# Fitting a minibinder to an isochorismatase-like protein

Arginines, nonpolar side chains and exposed backbone lie close together on this site of an isochorismatase-like domain-containing protein from Pseudomonadota. A binder has to cover the greasy patches while offering partners to the polar groups it shields from water.

The target sequence: MSNPSAALLVVDVQETFAPSAALVDRIAALARRYPSVATIELHDETQVPFAAQVGWTPRTSDRCLVPVDRVFVKHGYLPPDAAIRHLAALKPAQVLVAGIQADTCVMAAGFRLFDAGLHPTLLSFAVRGSSADPDAAIARKLWVHHFRKVIDDPADLP

The starting minibinder, 67 residues long: GLSPSVRERLEARLAQLEAEAAAGEDDLDRAWKRRVIRNRLDWDDPNNEDGAESRPNPAVTVEELMA

The predicted pose of the binder on its target:
Amino acid sequence: MSNPSAALLVVDVQETFAPSAALVDRIAALARRYPSVATIELHDETQVPFAAQVGWTPRTSDRCLVPVDRVFVKHGYLPPDAAIRHLAALKPAQVLVAGIQADTCVMAAGFRLFDAGLHPTLLSFAVRGSSADPDAAIARKLWVHHFRKVIDDPADLP
Amino acid sequence: GLSPSVRERLEARLAQLEAEAAAGEDDLDRAWKRRVIRNRLDWDDPNNEDGAESRPNPAVTVEELMA
């Protein structure tokens, strides 16, 4: 009857990015606890020209590694509108965000969720940063600056 | 989408889990199974506008949902 206290967005926890087993297990536990969706990034040069711009591409096929309720494909940084509509339809008090990379696709998801009014909340214990931000400290600082809401301690989960 | 026999099996399983919840027999695992099954049936629904942009989660098998 009531709206969930939180929904979970899992960003790009897929074979391409080689997440540790510990990270996958941690996010899997969250996915069982909250209504959840994931994105996976698949390469399609006609949608987002990764090769032309940076000389690298994600895989053209992959799989989500976490037992979320539903998976959405994206080809670039931002979560697709269909994933945002799905999350919004749940009418959650906030959207908890986990996944890879804290300073890239996770940060992009934060901005997209913010613009949708979905109260993005970073789970700092459930993200991994790129080689530019390996402990996700830069991403966390920027998240506090832009969106305020970070949960550092799993005991504080709603 | 789903084959008709898989769809029927998932519908029956969802009904079983919903009846268990109504009888007070519920836990995190059953709640998760209900959410995944509902989402898979919704993805399979030809009237779902967002269905083509999502996919079932391969990390969760039909066998696991039936257990």
């Amino acid at each position: 009857m009531s709206n969930p206290s939180a929904a979970l967005l899992v960003v790009d926890v897929q074979e391409t990015f080689a997440p540790s087993a510990a990270l996958v297990d941690r996010i899997a536990a969250l996915a069982r606890r909250y209504p959840s969706v994931a994105t996976i990034e698949l390469h399609d040069e006609t949608q987002v020209p990764f090769a032309a711009q940076v000389g690298w591409t994600p895989r053209t096929s992959d799989r989500c590694l976490v037992p979320v309720d539903r998976v959405f494909v994206k080809h670039g940084y931002l979560p697709p509108d269909a994933a945002i509509r799905h999350l919004a339809a749940l009418k959650p008090a906030q959207v908890l965000v986990a996944g890879i990379q804290a300073d890239t696709c996770v940060m992009a998801a934060g901005f997209r969720l913010f613009d949708a009014g979905l109260h993005p909340t970073l789970l700092s214990f459930a993200v991994r940063g790129s080689s530019a931000d390996p402990d996700a400290a830069i991403a966390r600082k920027l998240w506090v600056h832009h969106f305020r809401k970070v949960i550092d301690d799993p005991a504080d989960l709603p | 989408g789903l084959s008709p026999s898989v769809r029927e099996r998932l519908e029956a399983r969802l009904a079983q889990l919903e009846a268990e919840a109504a009888a007070g027999e519920d836990d995190l695992d059953r709640a998760w199974k209900r959410r995944v099954i509902r989402n898979r049936l919704d993805w399979d629904d030809p009237n779902n506008e967002d269905g083509a942009e999502s996919r079932p989660n391969p990390a969760v098998t039909v066998e696991e949902l039936m257990a």

Every structure and outcome here came from modelling and scoring complexes, not from measurement. The binder initially met the target with its second and third helices and the loop after them. Each mutant was made from the current lead, the best design up to that point.

## The loop and its neighbouring helices

The loop mutation N57->V was predicted to weaken binding greatly. Asparagine had hydrogen-bonded to the backbone of target V66 and V68 and rested against V71. Valine's branched side chain cannot make such bonds, which may explain why no reliable complex emerged.

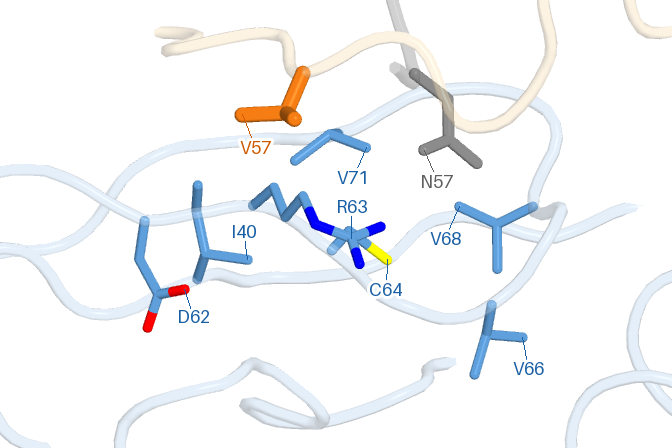
N57->V overlaid on the earlier pose near target V66, V68 and V71, with the old side chain gray, the new one orange and target residues blue. Here and below, any dashes link polar atoms that lie close in one sampled model; the text goes by what most predictions agree on, which may be fewer bonds.

D42->S in helix 2 and D50->P in helix 3 together had a negative predicted effect. The aspartates' salt bridges to target R70 and R85 disappeared, as did the bridge from binder E53 to target R85. New contacts with target L65, V66 and V73 apparently could not make up for the lost charge pairing.

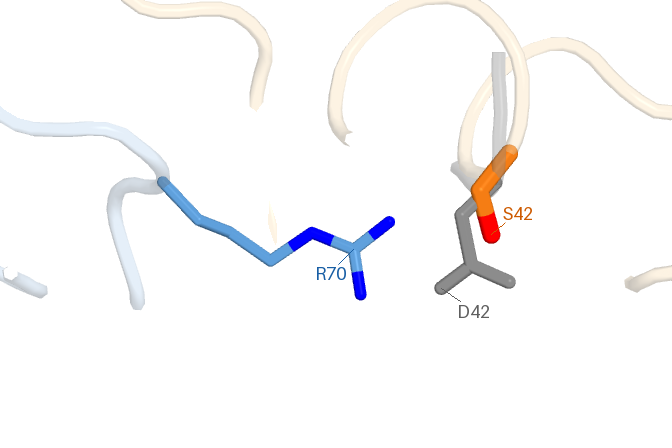
D42->S beside target R70.

Combining L28->Y, E53->V and R55->I left the score about level, so the lead stayed. Valine gave up the salt bridge to target R85 but lay against F72 and made a backbone hydrogen bond with V73. Isoleucine added contact with target I40, and tyrosine with R33. Gains and losses may have cancelled.

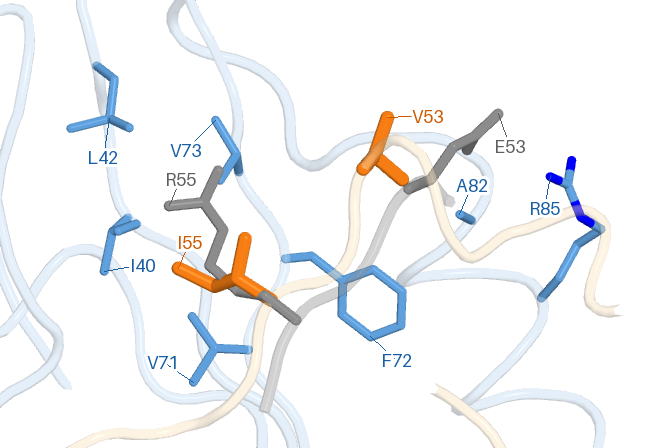
R55->I and E53->V near target I40, V71, F72, V73 and R85.

The mutant carrying E53->I and A59->I was inferior by the score. Binder I59 settled against target L65, V66 and P67, which alanine had only grazed. Binder I53 still touched target A82 but could not pair with R85, a loss that perhaps outweighed the added packing.

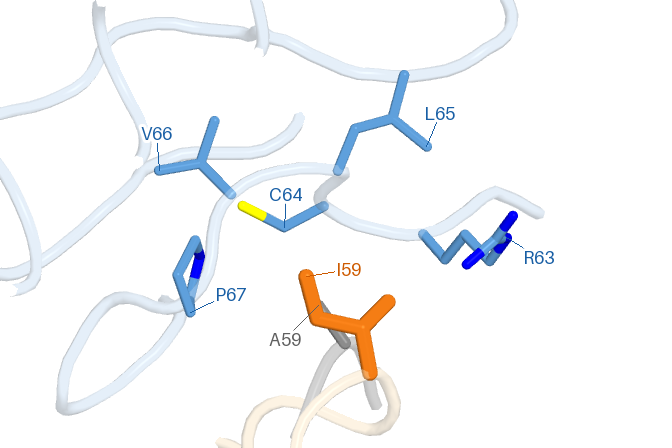
A59->I alongside target L65, V66 and P67.

For R35->W, P58->I and V60->Y, the predicted effect was strongly negative. From helix 2, binder R35 had hydrogen-bonded to the backbone of target A31, R32 and Y34 and paired with D69. Tryptophan cannot reproduce that network, though either loop mutation could also explain why the binder found no convincing placement.

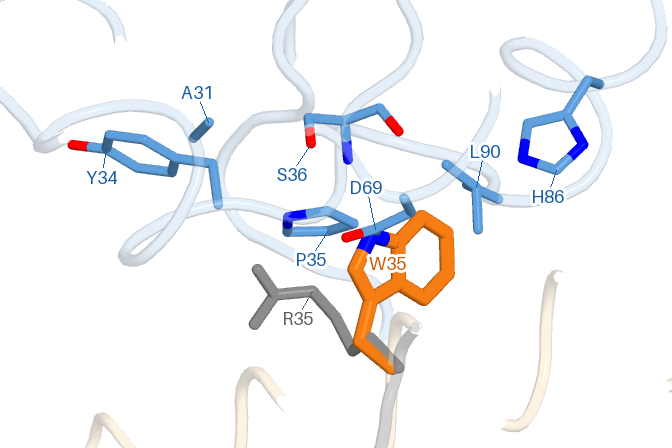
R35->W overlaid on the earlier pose, near target A31, Y34, P35 and D69.

L28->I with N57->S was predicted to strengthen binding, and this mutant became the current lead. Serine kept the hydrogen bond to the backbone of target V66, while isoleucine only brushed R32. Binder P58 gained contacts with target R63 and C64, and binder S54 a hydrogen bond to target R70. A small polar side chain may have let the loop settle closer, but neither mutation was tested alone.

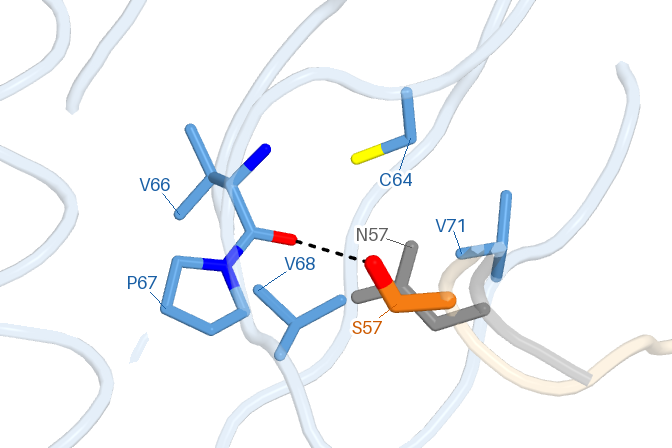
N57->S near target C64, V66 and V68.

## Helix 2 and the target's strand edge

In helix 2, W32->Q and R35->W gave a mutant far inferior by the score, with no dependable bound arrangement. Binder W32 had lain against target R32 and P67 and hydrogen-bonded to the latter's backbone. Losing that broad ring along with the arginine's polar network probably left the helix poorly anchored.

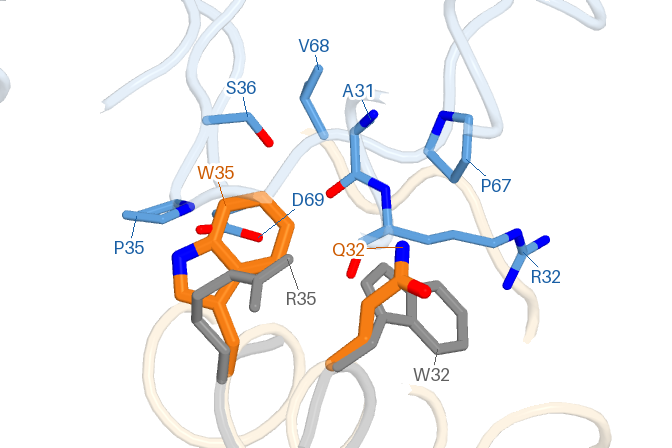
W32->Q and R35->W overlaid on the earlier pose, near target R32, P67 and D69.

Two loop mutations, N48->D and R55->Q, had a large negative predicted effect. Binder N48 had scarcely reached target R70, while binder R55 had leaned on target V71 and bonded to it backbone to backbone. Glutamine could in principle keep that bond, so the contacts did not explain why the complex became uncertain.

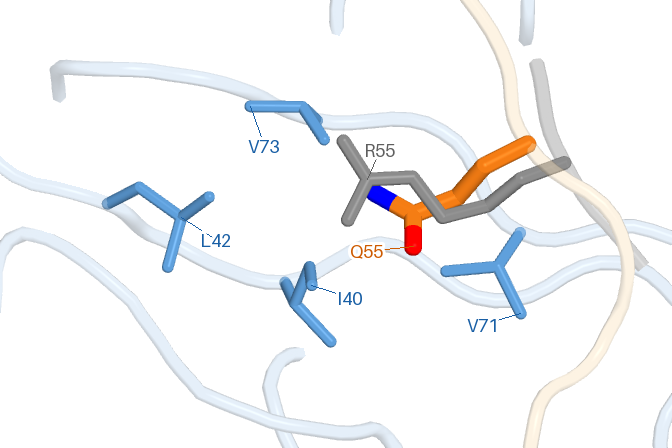
R55->Q near target I40, V71 and V73.

Together, E53->K, S54->N and R55->F were predicted to weaken binding sharply. Asparagine kept serine's contacts, and phenylalanine retained the backbone bond to target V71 while reaching I40. Lysine, however, put a positive charge beside target R85 in place of a salt bridge, making repulsion a plausible cause.

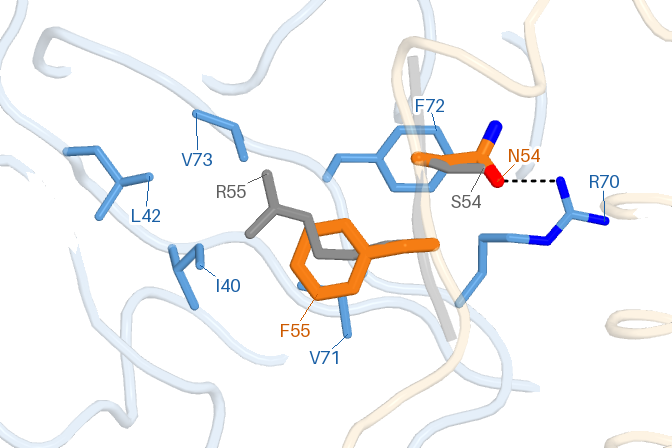
R55->F and S54->N near target I40, R70, V71 and F72.

## Helix 3 and the loop beyond it

The single mutation E49->P was superior by the score and was carried forward. Neither residue held a lasting contact with the target, and binder S57 lost its packing against target V68, so the interface offered no explanation. Proline often suits the first turn of a helix and may have steadied the start of helix 3.

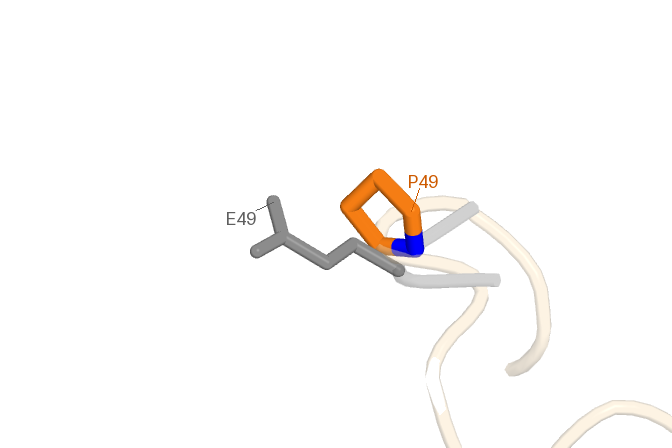
E49->P, with no target residue close enough to be drawn.

The predicted effect of S57->W, P58->Q and V60->I was strongly negative. The original residues had supplied a hydrogen bond to target V66 and packing against R63, C64 and P67. The mutant could not be placed reliably, perhaps because tryptophan crowded the loop or losing proline loosened it.

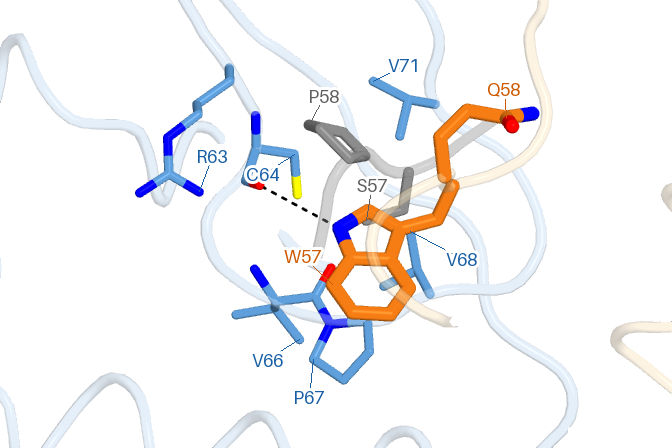
S57->W and P58->Q near target R63, C64 and V66.

With D42->Q, S57->W and P58->W, the design was far inferior by the score and lacked a trustworthy bound structure. Glutamine removed the charge that had paired with target R70, while two bulky rings replaced compact residues facing target R63, C64 and V66. Any of these could have contributed.

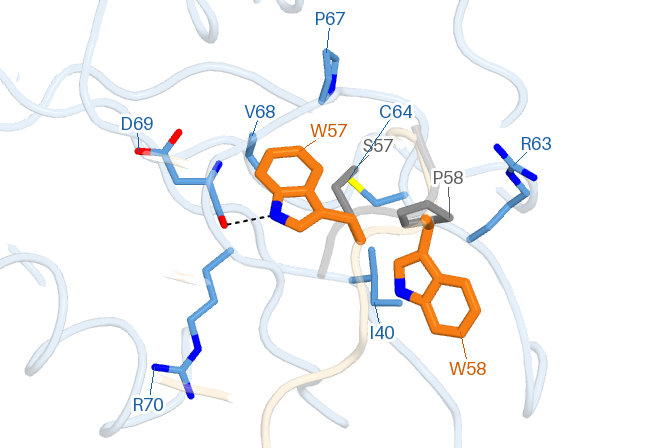
S57->W and P58->W near target R63, C64 and V68.

Where helix 3 met the loop, E53->Q and S54->R were predicted to weaken binding severely. Glutamate had paired with target R85, and serine had nestled against R70 and F72. No clear binding mode remained, possibly because the pair removed an acid and added a positive charge near two target arginines.

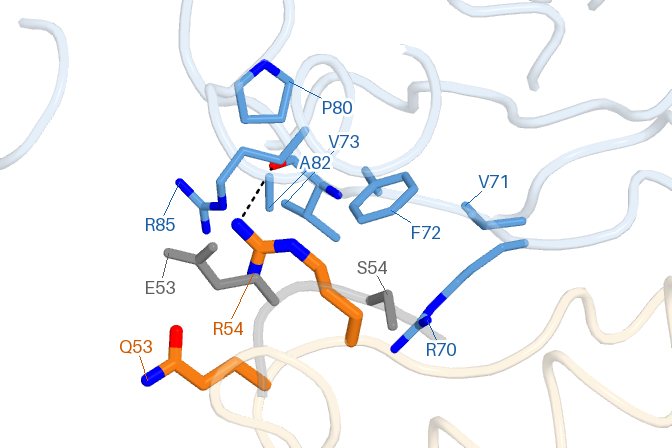
E53->Q and S54->R near target R70, F72 and R85.

## Around helix 2 and the loop's nonpolar contacts

E25->R in a loop, with N39->G and R40->W in helix 2, had a positive predicted effect, and all three entered the current lead. Binder positions 25 and 40 made no persistent target contact before or after. Glycine surrendered asparagine's packing against target D69 and R70 and its hydrogen bond to R70, and binder S54 lost its bond to that arginine too. The contacts did not account for the gain.

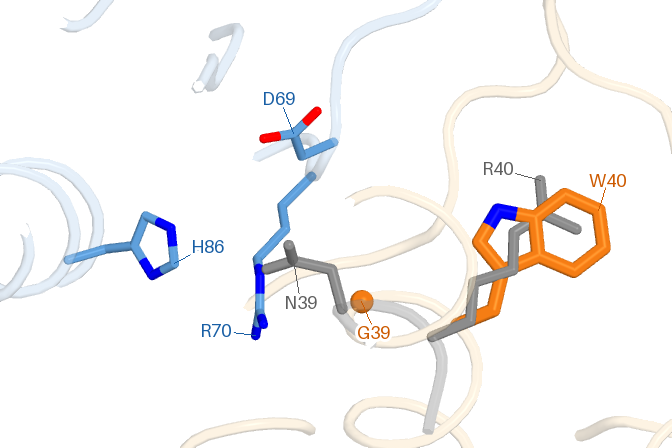
N39->G and R40->W, with target D69, R70 and H86.

The loop mutations R55->F, A59->G and V60->A produced a much inferior design by the score. Phenylalanine added contact with target V73, but the two smaller residues gave up packing against L65, V66 and P67. Binder W32 also let go of target P67. Uncovering this nonpolar stretch probably cost more than new salt bridges to target R32 and R85 returned.

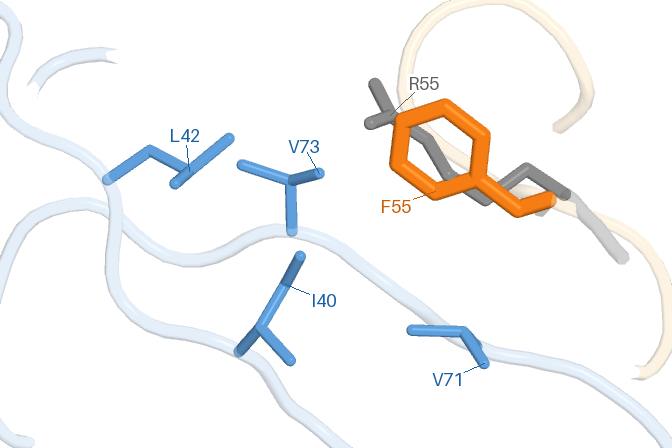
R55->F near target I40, L42, V71 and V73.

Pairing E53->Q with A59->L was predicted to weaken binding greatly. Glutamine stayed against target A82 but lost the salt bridge to R85, although binder D50 picked one up. Leucine extended to target P67, while binder W32 lost its packing there and binder P58 slipped off target R63. The larger side chain may have displaced its neighbours, but its effect could not be separated from the lost charge.

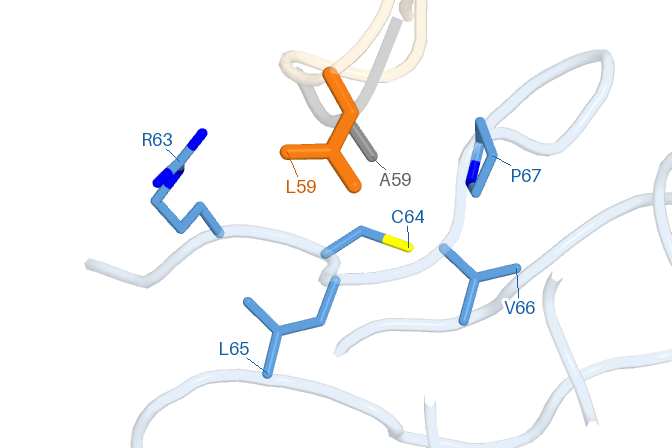
A59->L alongside target R63, L65, V66 and P67.

## The whole interface

The best design carried E25->R, L28->I, N39->G, R40->W, E49->P and N57->S, and was far superior to the start by the score.

Its sequence: GLSPSVRERLEARLAQLEAEAAAGRDDIDRAWKRRVIRGWLDWDDPNNPDGAESRPSPAVTVEELMA

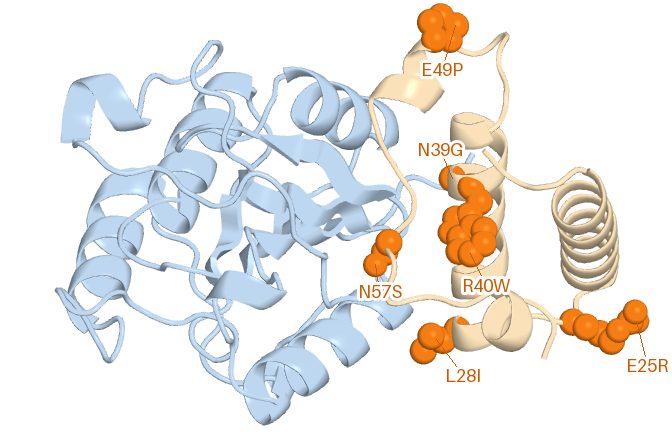
The final complex, with the target pale blue, the binder pale orange and side chains that differ from the start as orange spheres.

The predictions favored a binder whose helix 2 offered a broad ring, W32, to target R32 and P67, and an arginine, R35, to target D69 and nearby backbone. Binder acids D42, E53 and E64 met target R70, R85 and R32, respectively. None of these binder positions was changed alone, and E64 was never varied. Replacing E53 was tolerated only as valine, alongside two other mutations.

In the binder's loop, the favored pattern was a small S54 against target F72, backbone pairing from R55 to target V71, and a small hydrogen-bonding side chain at 57 facing target V66. Compact nonpolar residues at binder positions 58 to 60 covered the target from R63 to P67. Away from the contact surface, proline was favored at binder position 49.

The predictions argued against valine at binder position 57. Less directly, through combined mutations, they also disfavored tryptophan at 35 or 57, positive charge at 53 or 54, and either enlarging or trimming the side chains at 59 and 60.